A minibinder against an ASCH domain-containing protein from Oxalobacteraceae

Target sequence: MLDYYFPAALVPEIISGRKNRVVTALPASGLPPPVGSRVHLYSGSGKKDRVLIAQGRICAVRPVLLWGDLMAVDGRDLSATEAQAFALAEGYVSFEQLKAWCQQRHALPFSGYLAQWEAHPIPIQSPLF

Starting design, a 64-residue minibinder: MRRFQVSRESILRELERQIRRSPLTPEDKRRLLREVEAALRLAGYSEREIREGLREARRLLRRQ

Computed backbone of the complex, before any changes:
């Protein structure tokens, strides 16, 4: 089971289903999660402050490499226009912001994956009758 | 099967871009060579292809 964490600004997009994917680094094992893996989606930064906002299963996994201005997704080198559109879709204000985030938190070249999930409804409390 | 690669030419083009952006110390050059090697390995190139890419990367760095 996988735990993904998001800033509060992205919570409405995740709950609505408009955001159903994330770019993240490869785990220590070096292997991306298999398709079918269960995911829990949280707001917050870790176990002490997290709130569950959605659940789902991984339905697609694509490799990601970022080094300087080079952005490759699923083996394709993105143009500048495509890289900008990708960053916007991932919740950044620009490709420059995405690059800065990766450089601050991860060794370069950044090696990770784009995981896409299918969301499952969080059960709501039903009336007894 | 080699389905998750970026072209070696794209990696070397990015190296050239980084060389142009700032002066490089000897330590910077060693770091960039390791980053090129890591990028080639992550892209799925063979050991032979990595050695070829690193020879070209060293050539580019020596022209700095």
């Amino acid at each position: 089971m996988l735990d993904y964490y998001f800033p509060a600004a992205l919570v409405p997009e995740i709950i609505s289903g408009r955001k159903n994917r994330v770019v993240t680094a490869l785990p220590a094992s070096g292997l991306p999660p298999p398709v079918g893996s269960r995911v829990h989606l949280y707001s917050g930064s870790g176990k002490k402050d997290r709130v569950l906002i959605a659940q789902g299963r991984i339905c697609a996994v694509r490799p990601v490499l970022l080094w300087g201005d080079l952005m490759a997704v699923d083996g394709r080198d993105l143009s500048a226009t495509e890289a900008q559109a990708f960053a916007l879709a991932e919740g950044y204000v620009s490709f420059e912001q995405l690059k800065a985030w990766c450089q601050q938190r991860h060794a370069l070249p950044f090696s990770g994956y784009l995981a896409q999930w299918e969301a499952h409804p969080i059960p709501i409390q039903s009336p007894l009758f | 099967m080699r389905r998750f690669q970026v072209s070696r030419e794209s990696i070397l083009r990015e190296l050239e871009r980084q060389i142009r952006r700032s002066p490089l110390t000897p330590e910077d050059k060693r770091r960039l060579l390791r980053e090129v090697e890591a990028a080639l390995r992550l892209a799925g190139y063979s050991e032979r292809e990595i050695r070829e890419g690193l020879r070209e990367a060293r050539r580019l760095l020596r022209r700095q």

The site combines target strand residues P63, L65, W67, L70, A72 and S111 with loop residues G68, D69, D74, G75, D77, L108 and P109, so it offers both nonpolar surface and acidic side chains. The three-helix binder meets it with its N-terminal loop and first two helices. All structures and binding effects here are computed, and none has been measured. Mutations always refer to the binder, and target residues are identified as such.

1. L15A/L32E changes two leucines: L15 in helix 1 rests against target W67, and L32 in helix 2 grazes the same ring. From what the model says, the pair likely diminishes binding greatly, and the starting design stays. The variant has no reliable placement on the target. Shortening one leucine and charging the other plausibly strips nonpolar cover from the tryptophan, though their effects cannot be separated.

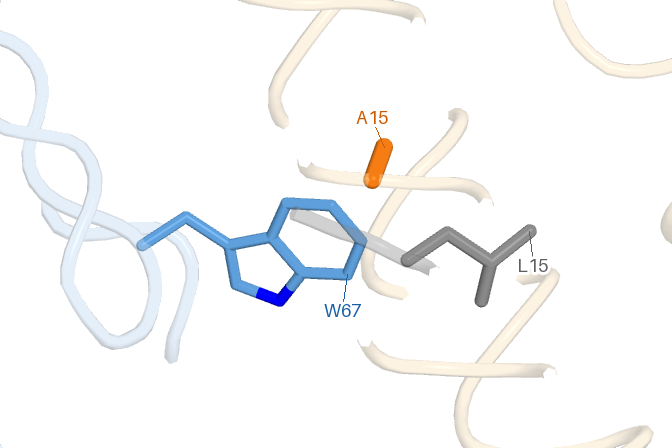
L15A near target W67, overlaid on the earlier design's pose, with the old side chain gray, the new one orange and target residues blue. In every panel, a dashed line is a polar contact in that particular model; a bond that most other predictions lack is treated as absent in the text.

2. E14K/R21H alters helix 1. E14 lies along target W67, G68, D69 and L70 and hydrogen bonds to the D69 backbone, while R21 forms a salt bridge with that aspartate. One would expect this variant to bind far more weakly than the starting design, and it is dropped. Its bound position is uncertain. Lysine might seem a better neighbor for an aspartate, but it cannot accept a backbone hydrogen bond as glutamate can, which may matter more than charge.

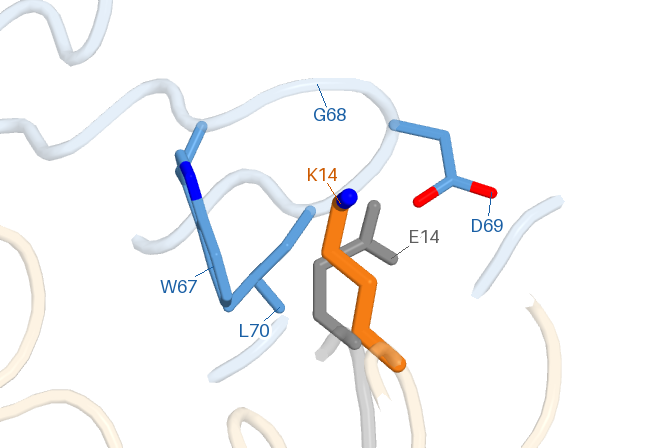
E14K with target W67, G68, D69 and L70.

3. I11M/A38W/L42F replaces I11, which touches target W67, and two helix 2 residues: A38 against target P109, and L42 against target L65 and S111. The binder carrying these mutations is predicted to underperform the starting design, which is retained. W38 adds a hydrogen bond to target S111 and F42 reaches target L26, P63 and V64, but M11 only skims the surface and E14 loses some contact with target D69. The added bulk may disturb the fit around the tryptophan despite the wider footprint.

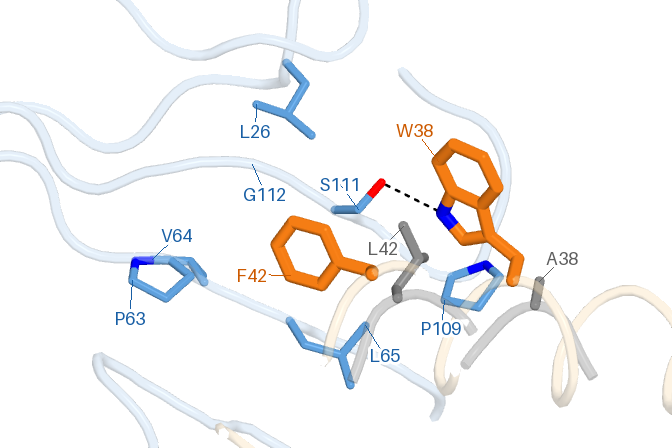
L42F and A38W with target residues including L26, P63, L65, P109 and S111.

4. Q5L/V6A sits in the N-terminal loop, where Q5 only brushes target G75 and V6 rests on target L70 and A72. According to the model, the pair likely enhances binding, and this becomes the best design so far. L5 spreads over target P63 to L65 and A72 to D74, with a backbone hydrogen bond to target G75, while A6 makes only light contact. Binder S7 gains a hydrogen bond to target D77, although the salt bridges from binder R13 to target D77 and from R21 to target D69 disappear. A nonpolar side chain beside a smaller neighbor probably lets the loop settle against the strands.

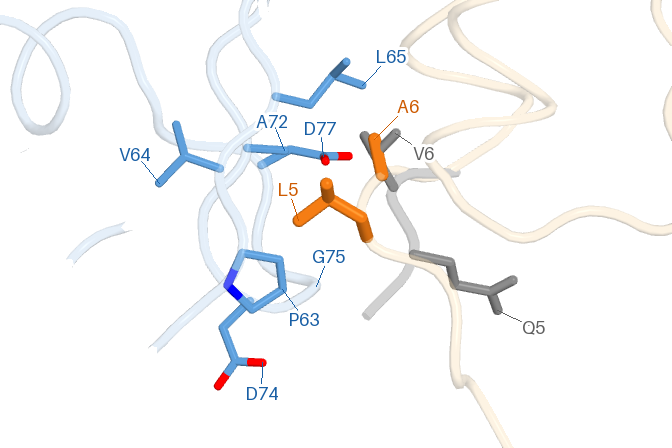
Q5L and V6A with target residues including P63, L65, A72, G75 and D77.

5. F4K/A39F/R41E changes F4, which now only grazes target G75, A39, which touches target P109, and R41, which has no lasting target contact. One would expect tighter binding than with the best design so far, and all three mutations are carried forward alongside Q5L/V6A. F39 bridges target L65, W67, L70 and P109, while K4 and E41 add no contacts and L5 gives up target V64, L65 and D74. Filling this hydrophobic patch with a ring is the likeliest source of the gain, though it is not isolated here.

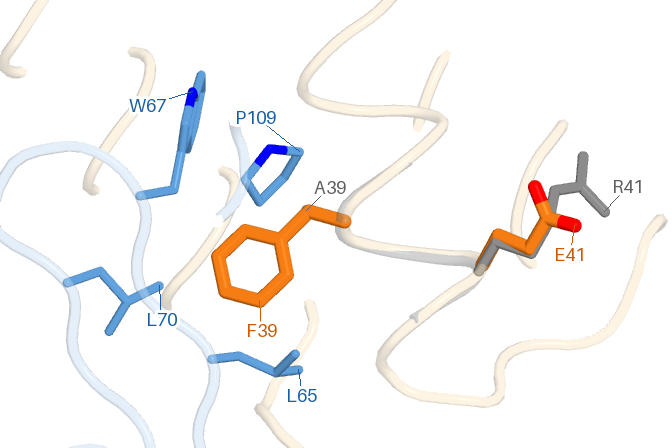
A39F and R41E with target L65, W67, L70 and P109.

6. S10G/R51E/R63A removes a helix 1 serine that touches target L70 and hydrogen bonds to target D77, along with two helix 3 arginines away from the interface. This binder is computed to roughly match the best design so far, which stays in place. G10 loses the hydrogen bond, L5 regains target L65, and the helix 3 positions remain out of contact. The serine's bond appears dispensable, unless the other changes offset its loss.

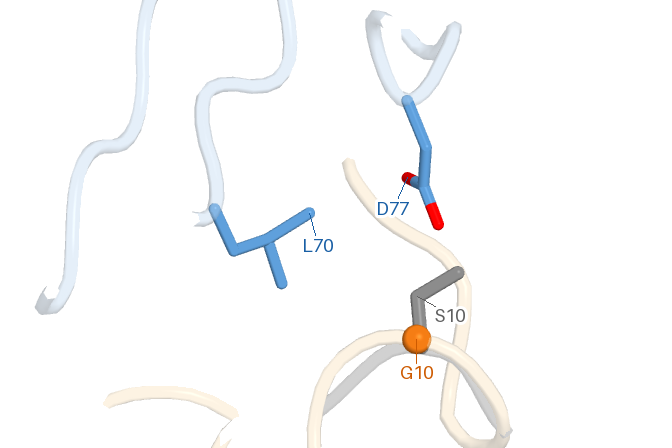
S10G with target L70 and D77.

7. L32K/E35R puts positive charges in helix 2, where L32 brushes target W67 and E35 both lies against that ring and hydrogen bonds to it. The model indicates that binding likely falls sharply, so neither mutation is kept. No dependable complex emerges. Arginine cannot accept a hydrogen bond from the indole NH, a plausible cause, but a charge at position 32 also features in variant 1 and may contribute.

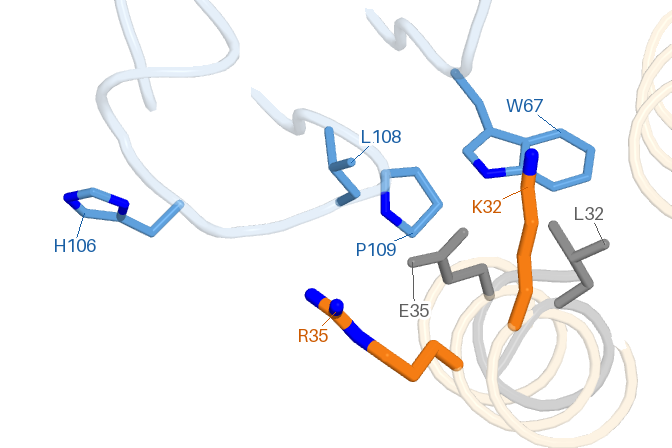
E35R and L32K, overlaid on the earlier design's pose, with target W67, H106, L108 and P109.

8. R21A/S22G/L60M changes the end of helix 1, the following loop and helix 3, at positions that now have no persistent target contact. One would expect binding about as tight as that of the best design so far, which is left unchanged. The replacements also stay clear of the target. R21 had already lost its salt bridge in variant 4, so there is probably little to give up.

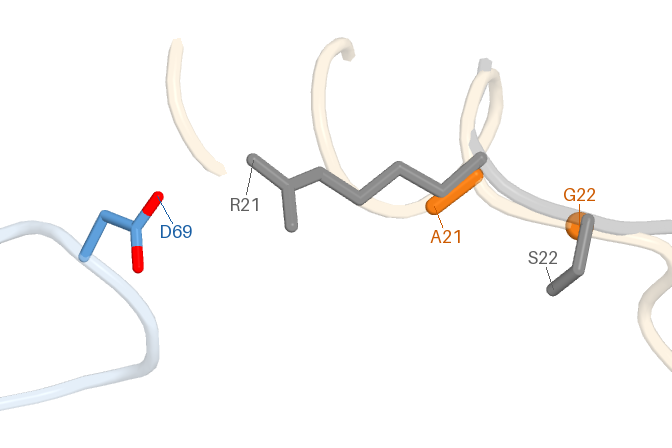
R21A and S22G with target D69.

9. A6S/F39L/L42W replaces A6, in light contact with target L65, A72 and D77; F39, spanning the hydrophobic patch; and L42, against target L65, P109 and S111. The resulting binder is predicted to fall far short of the best design so far and is set aside. The model cannot place it with confidence. Leucine may fill the patch less well while tryptophan crowds its edge, but the serine could also play a part.

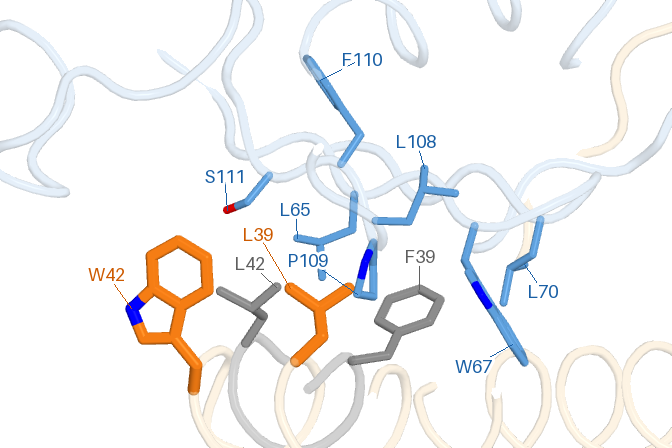
L42W and F39L, overlaid on the earlier design's pose, with target residues including L65, W67, L70, P109 and S111.

10. S10G/R51E repeats part of variant 6, again changing the serine beside target L70 and D77 and an arginine off the interface. From what the model says, it likely has little effect on binding, and it is not adopted. G10 again only skims those residues, and E51 touches nothing on the target. This supports a minor role for the S10 hydrogen bond, perhaps because S7 also engages target D77.

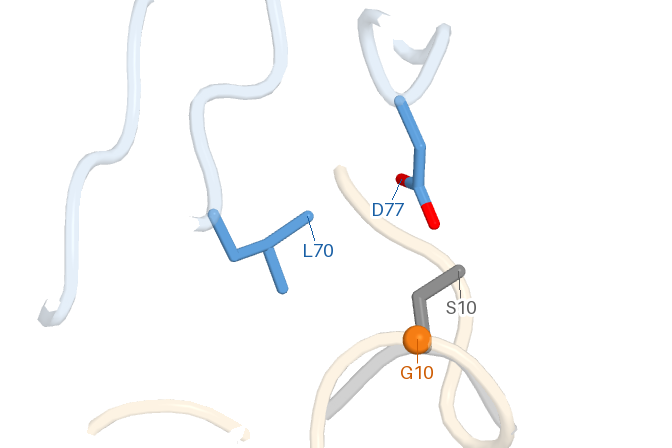
S10G beside target L70 and D77.

11. E27A/F39V/L42H changes the noncontacting E27 together with F39 and L42, the helix 2 pair covering target L65 and P109. One would expect weaker binding than with the best design so far, which stands. V39 keeps target W67 and P109 but no longer reaches L65 or L70, and H42 keeps only target S111. Binder I11 gains target W67 as S10 loses target L70. A shorter side chain and a more polar one probably leave too much of the patch uncovered.

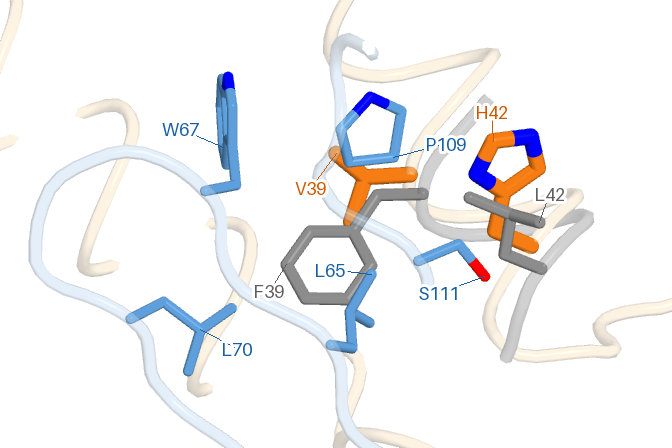
F39V and L42H with target L65, W67, L70, P109 and S111.

12. Q18Y/A38V enlarges Q18 in helix 1, which lies against target W67, and A38, which meets target P109. The binder with this pair is predicted to trail the best design so far by a wide margin and is discarded. There is no trustworthy bound structure to inspect. Either position may lack room, and β-branched valine also suits a helix less well than alanine.

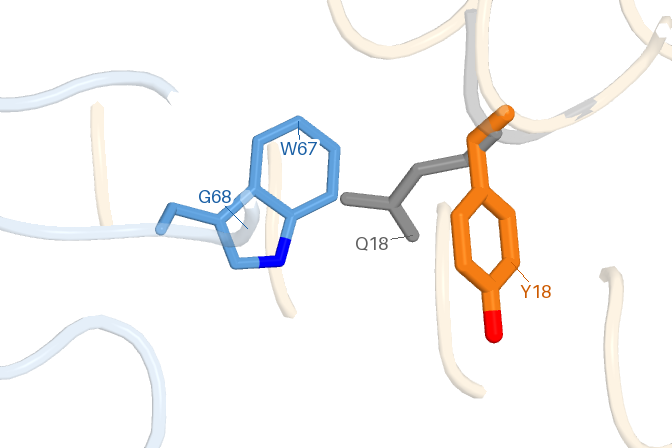
Q18Y, overlaid on the earlier design's pose, with target W67 and G68.

13. E35D/F39R/A43I alters helix 2 at the hydrogen bond to target W67, the ring in the hydrophobic patch, and an alanine grazing target L65. The model suggests that binding is likely much diminished, and the mutations are not retained. The variant finds no convincing position. Aspartate may be too short to reach the tryptophan, and arginine would put charge among nonpolar residues, but the individual costs are unknown.

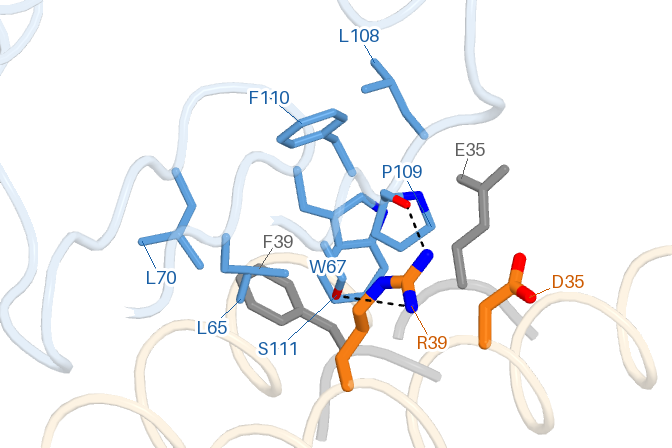
F39R and E35D with target residues including L65, W67, L70 and P109.

14. R3P/F39M replaces loop residue R3, which forms a salt bridge with target D74 and a hydrogen bond to its backbone, and F39 in the patch. One would expect this variant to bind about as tightly as the best design so far, which keeps its place. P3 makes no steady contact, while M39 holds target L65, W67 and P109 but not L70. Binder L5 picks up target L65, and I11 picks up target W67. Long, flexible methionine appears able to stand in for the ring, and the R3 bonds seem expendable.

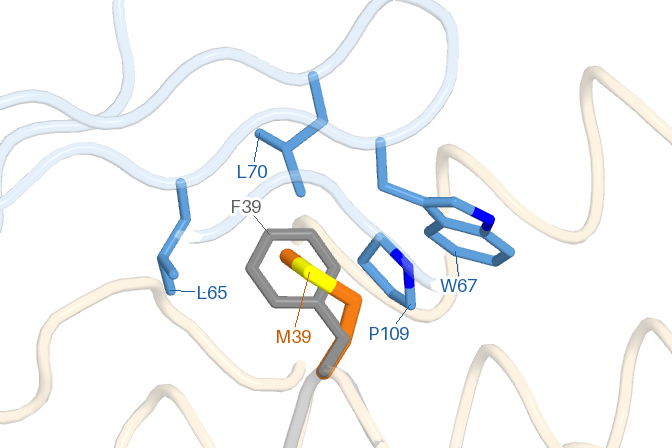
F39M with target L65, W67, L70 and P109.

15. K4R/E35I exchanges one basic residue for another where the loop brushes target G75, and replaces the glutamate bonded to target W67. This binder is computed to underperform the best design so far severely and goes no further. Its placement is unresolved. K4R is conservative and peripheral, so suspicion falls on E35I, which removes the hydrogen bond acceptor. Every variant that changes E35 has a large predicted loss, though always with other mutations present.

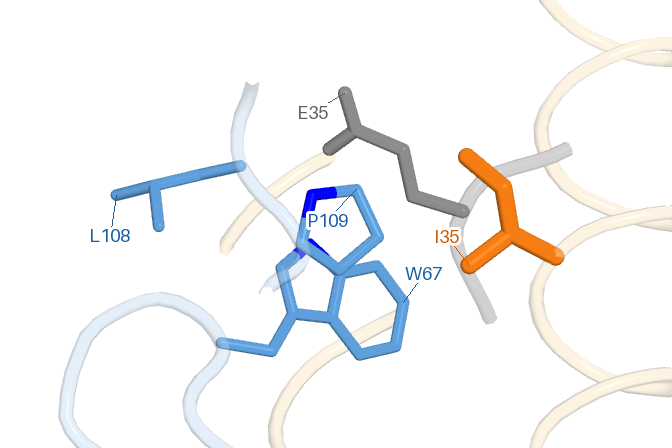
E35I with target W67, L108 and P109.

16. A6V/F39R/A43V enlarges two alanines that lightly touch target L65 and replaces the ring spanning target L65, W67, L70 and P109. By the model's account, binding likely drops steeply, and the best design so far is unchanged. No credible arrangement with the target is found. As in variant 13, arginine in the hydrophobic patch is the natural suspect, but both variants also put a branched residue at position 43.

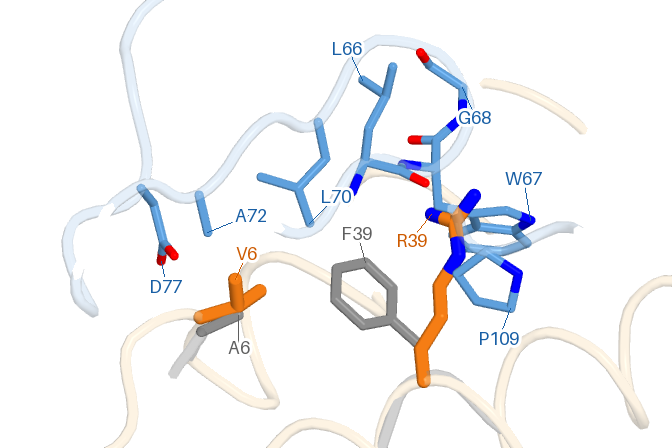
F39R and A6V, overlaid on the earlier design's pose, with target residues including W67, L70, A72 and P109.

17. R3Q/L5Y changes the loop at R3, bonded to target D74, and L5, resting on target P63. One would expect weaker binding than with the best design so far, so the pair is dropped. Q3 loses its hold on target D74, while Y5 still touches target P63. Since variant 14 tolerates losing the R3 bonds, tyrosine may be the poorer fit, although the contacts do not show why.

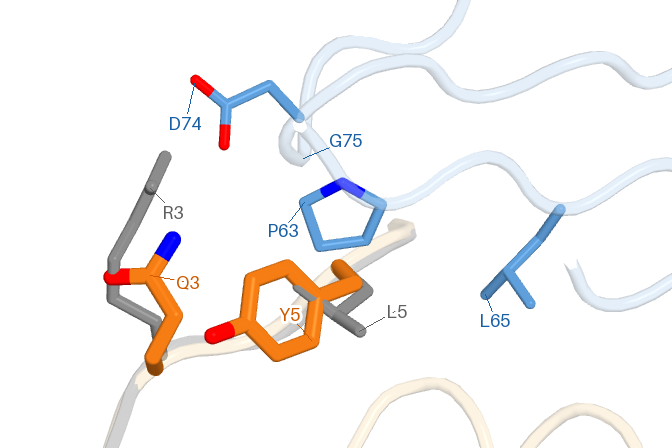
L5Y and R3Q with target P63, L65, D74 and G75.

18. E14K/F39Y replaces the glutamate bonded to the target D69 backbone and adds a hydroxyl to the ring in the patch. The binder carrying both is predicted to do far worse than the best design so far and is not kept. The model gives no reliable complex. E14K accompanies a large predicted loss here and in variant 2, which suggests the glutamate matters and leaves tyrosine's own effect unknown.

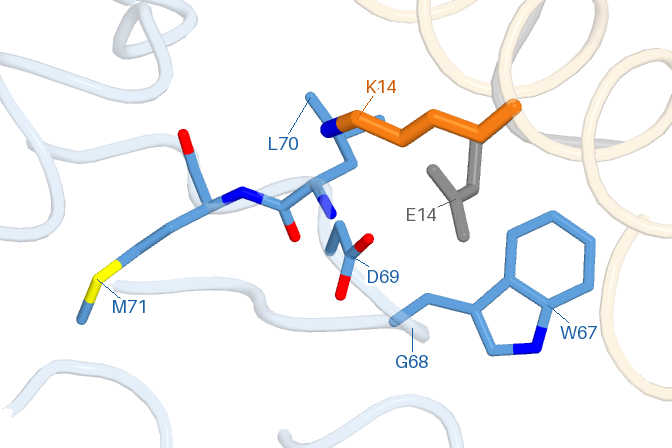
E14K, overlaid on the earlier design's pose, with target W67, G68, D69, L70 and M71.

19. K4H/A6V/F39A changes K4 and A6, both in glancing contact with the target, and F39 in the patch, restoring the starting residues at positions 6 and 39. From what the model says, it likely diminishes binding, and it is not adopted. H4 still grazes target G75, V6 regains target L70 and A72, and A39 reaches only target P109. Binder L5 and I11 gain contacts, but S7 and S10 lose contacts with target D77. Emptying the patch and shifting the loop probably both contribute.

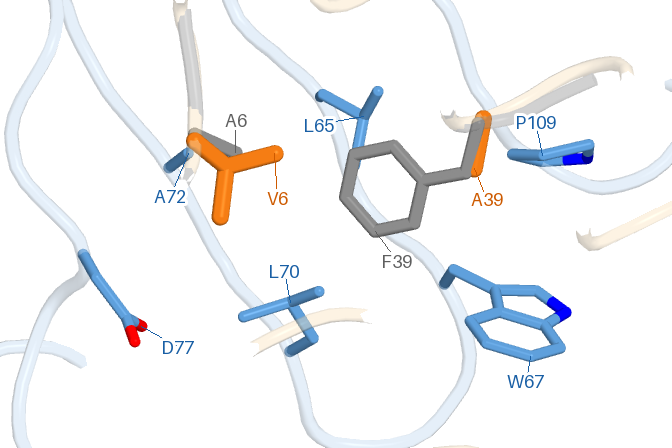
F39A and A6V with target L65, W67, L70, A72, D77 and P109.

The best design overall is variant 5, which carries F4K/Q5L/V6A/A39F/R41E. It is predicted to bind better than the starting design, with a confidently modelled interface.

Final sequence: MRRKLASRESILRELERQIRRSPLTPEDKRRLLREVEAFLELAGYSEREIREGLREARRLLRRQ

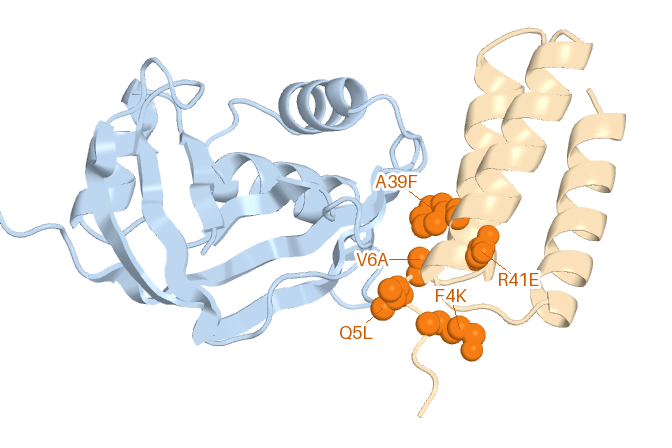
The final complex, with the target pale blue, the binder pale orange and side chains that differ from the start as orange spheres.

For this target, the predictions favor a binder that surrounds target W67 and covers the adjoining patch of L65, L70 and P109. Binder L15, Q18 and V36 lie against the tryptophan, E35 hydrogen bonds to it, and E14 bonds to the nearby target D69 backbone. Both glutamates are worth keeping, even though E14 sits near a like charge. Position 39 favors a long or aromatic nonpolar side chain, phenylalanine or apparently methionine, flanked by a small A38 and an aliphatic L42. In the loop, L5 with A6 is the favored pair, with L5 on target P63 and S7 bonded to target D77.

Binder positions 3, 10, 21, 22, 51, 60 and 63 appear tolerant of the changes tried. The predictions disfavor replacing either key glutamate, charging position 32 or 39, shrinking position 15 or 39, and adding bulk at 18, 38, 42 or 43. Every variant combines mutations, so these preferences for individual positions remain inferences.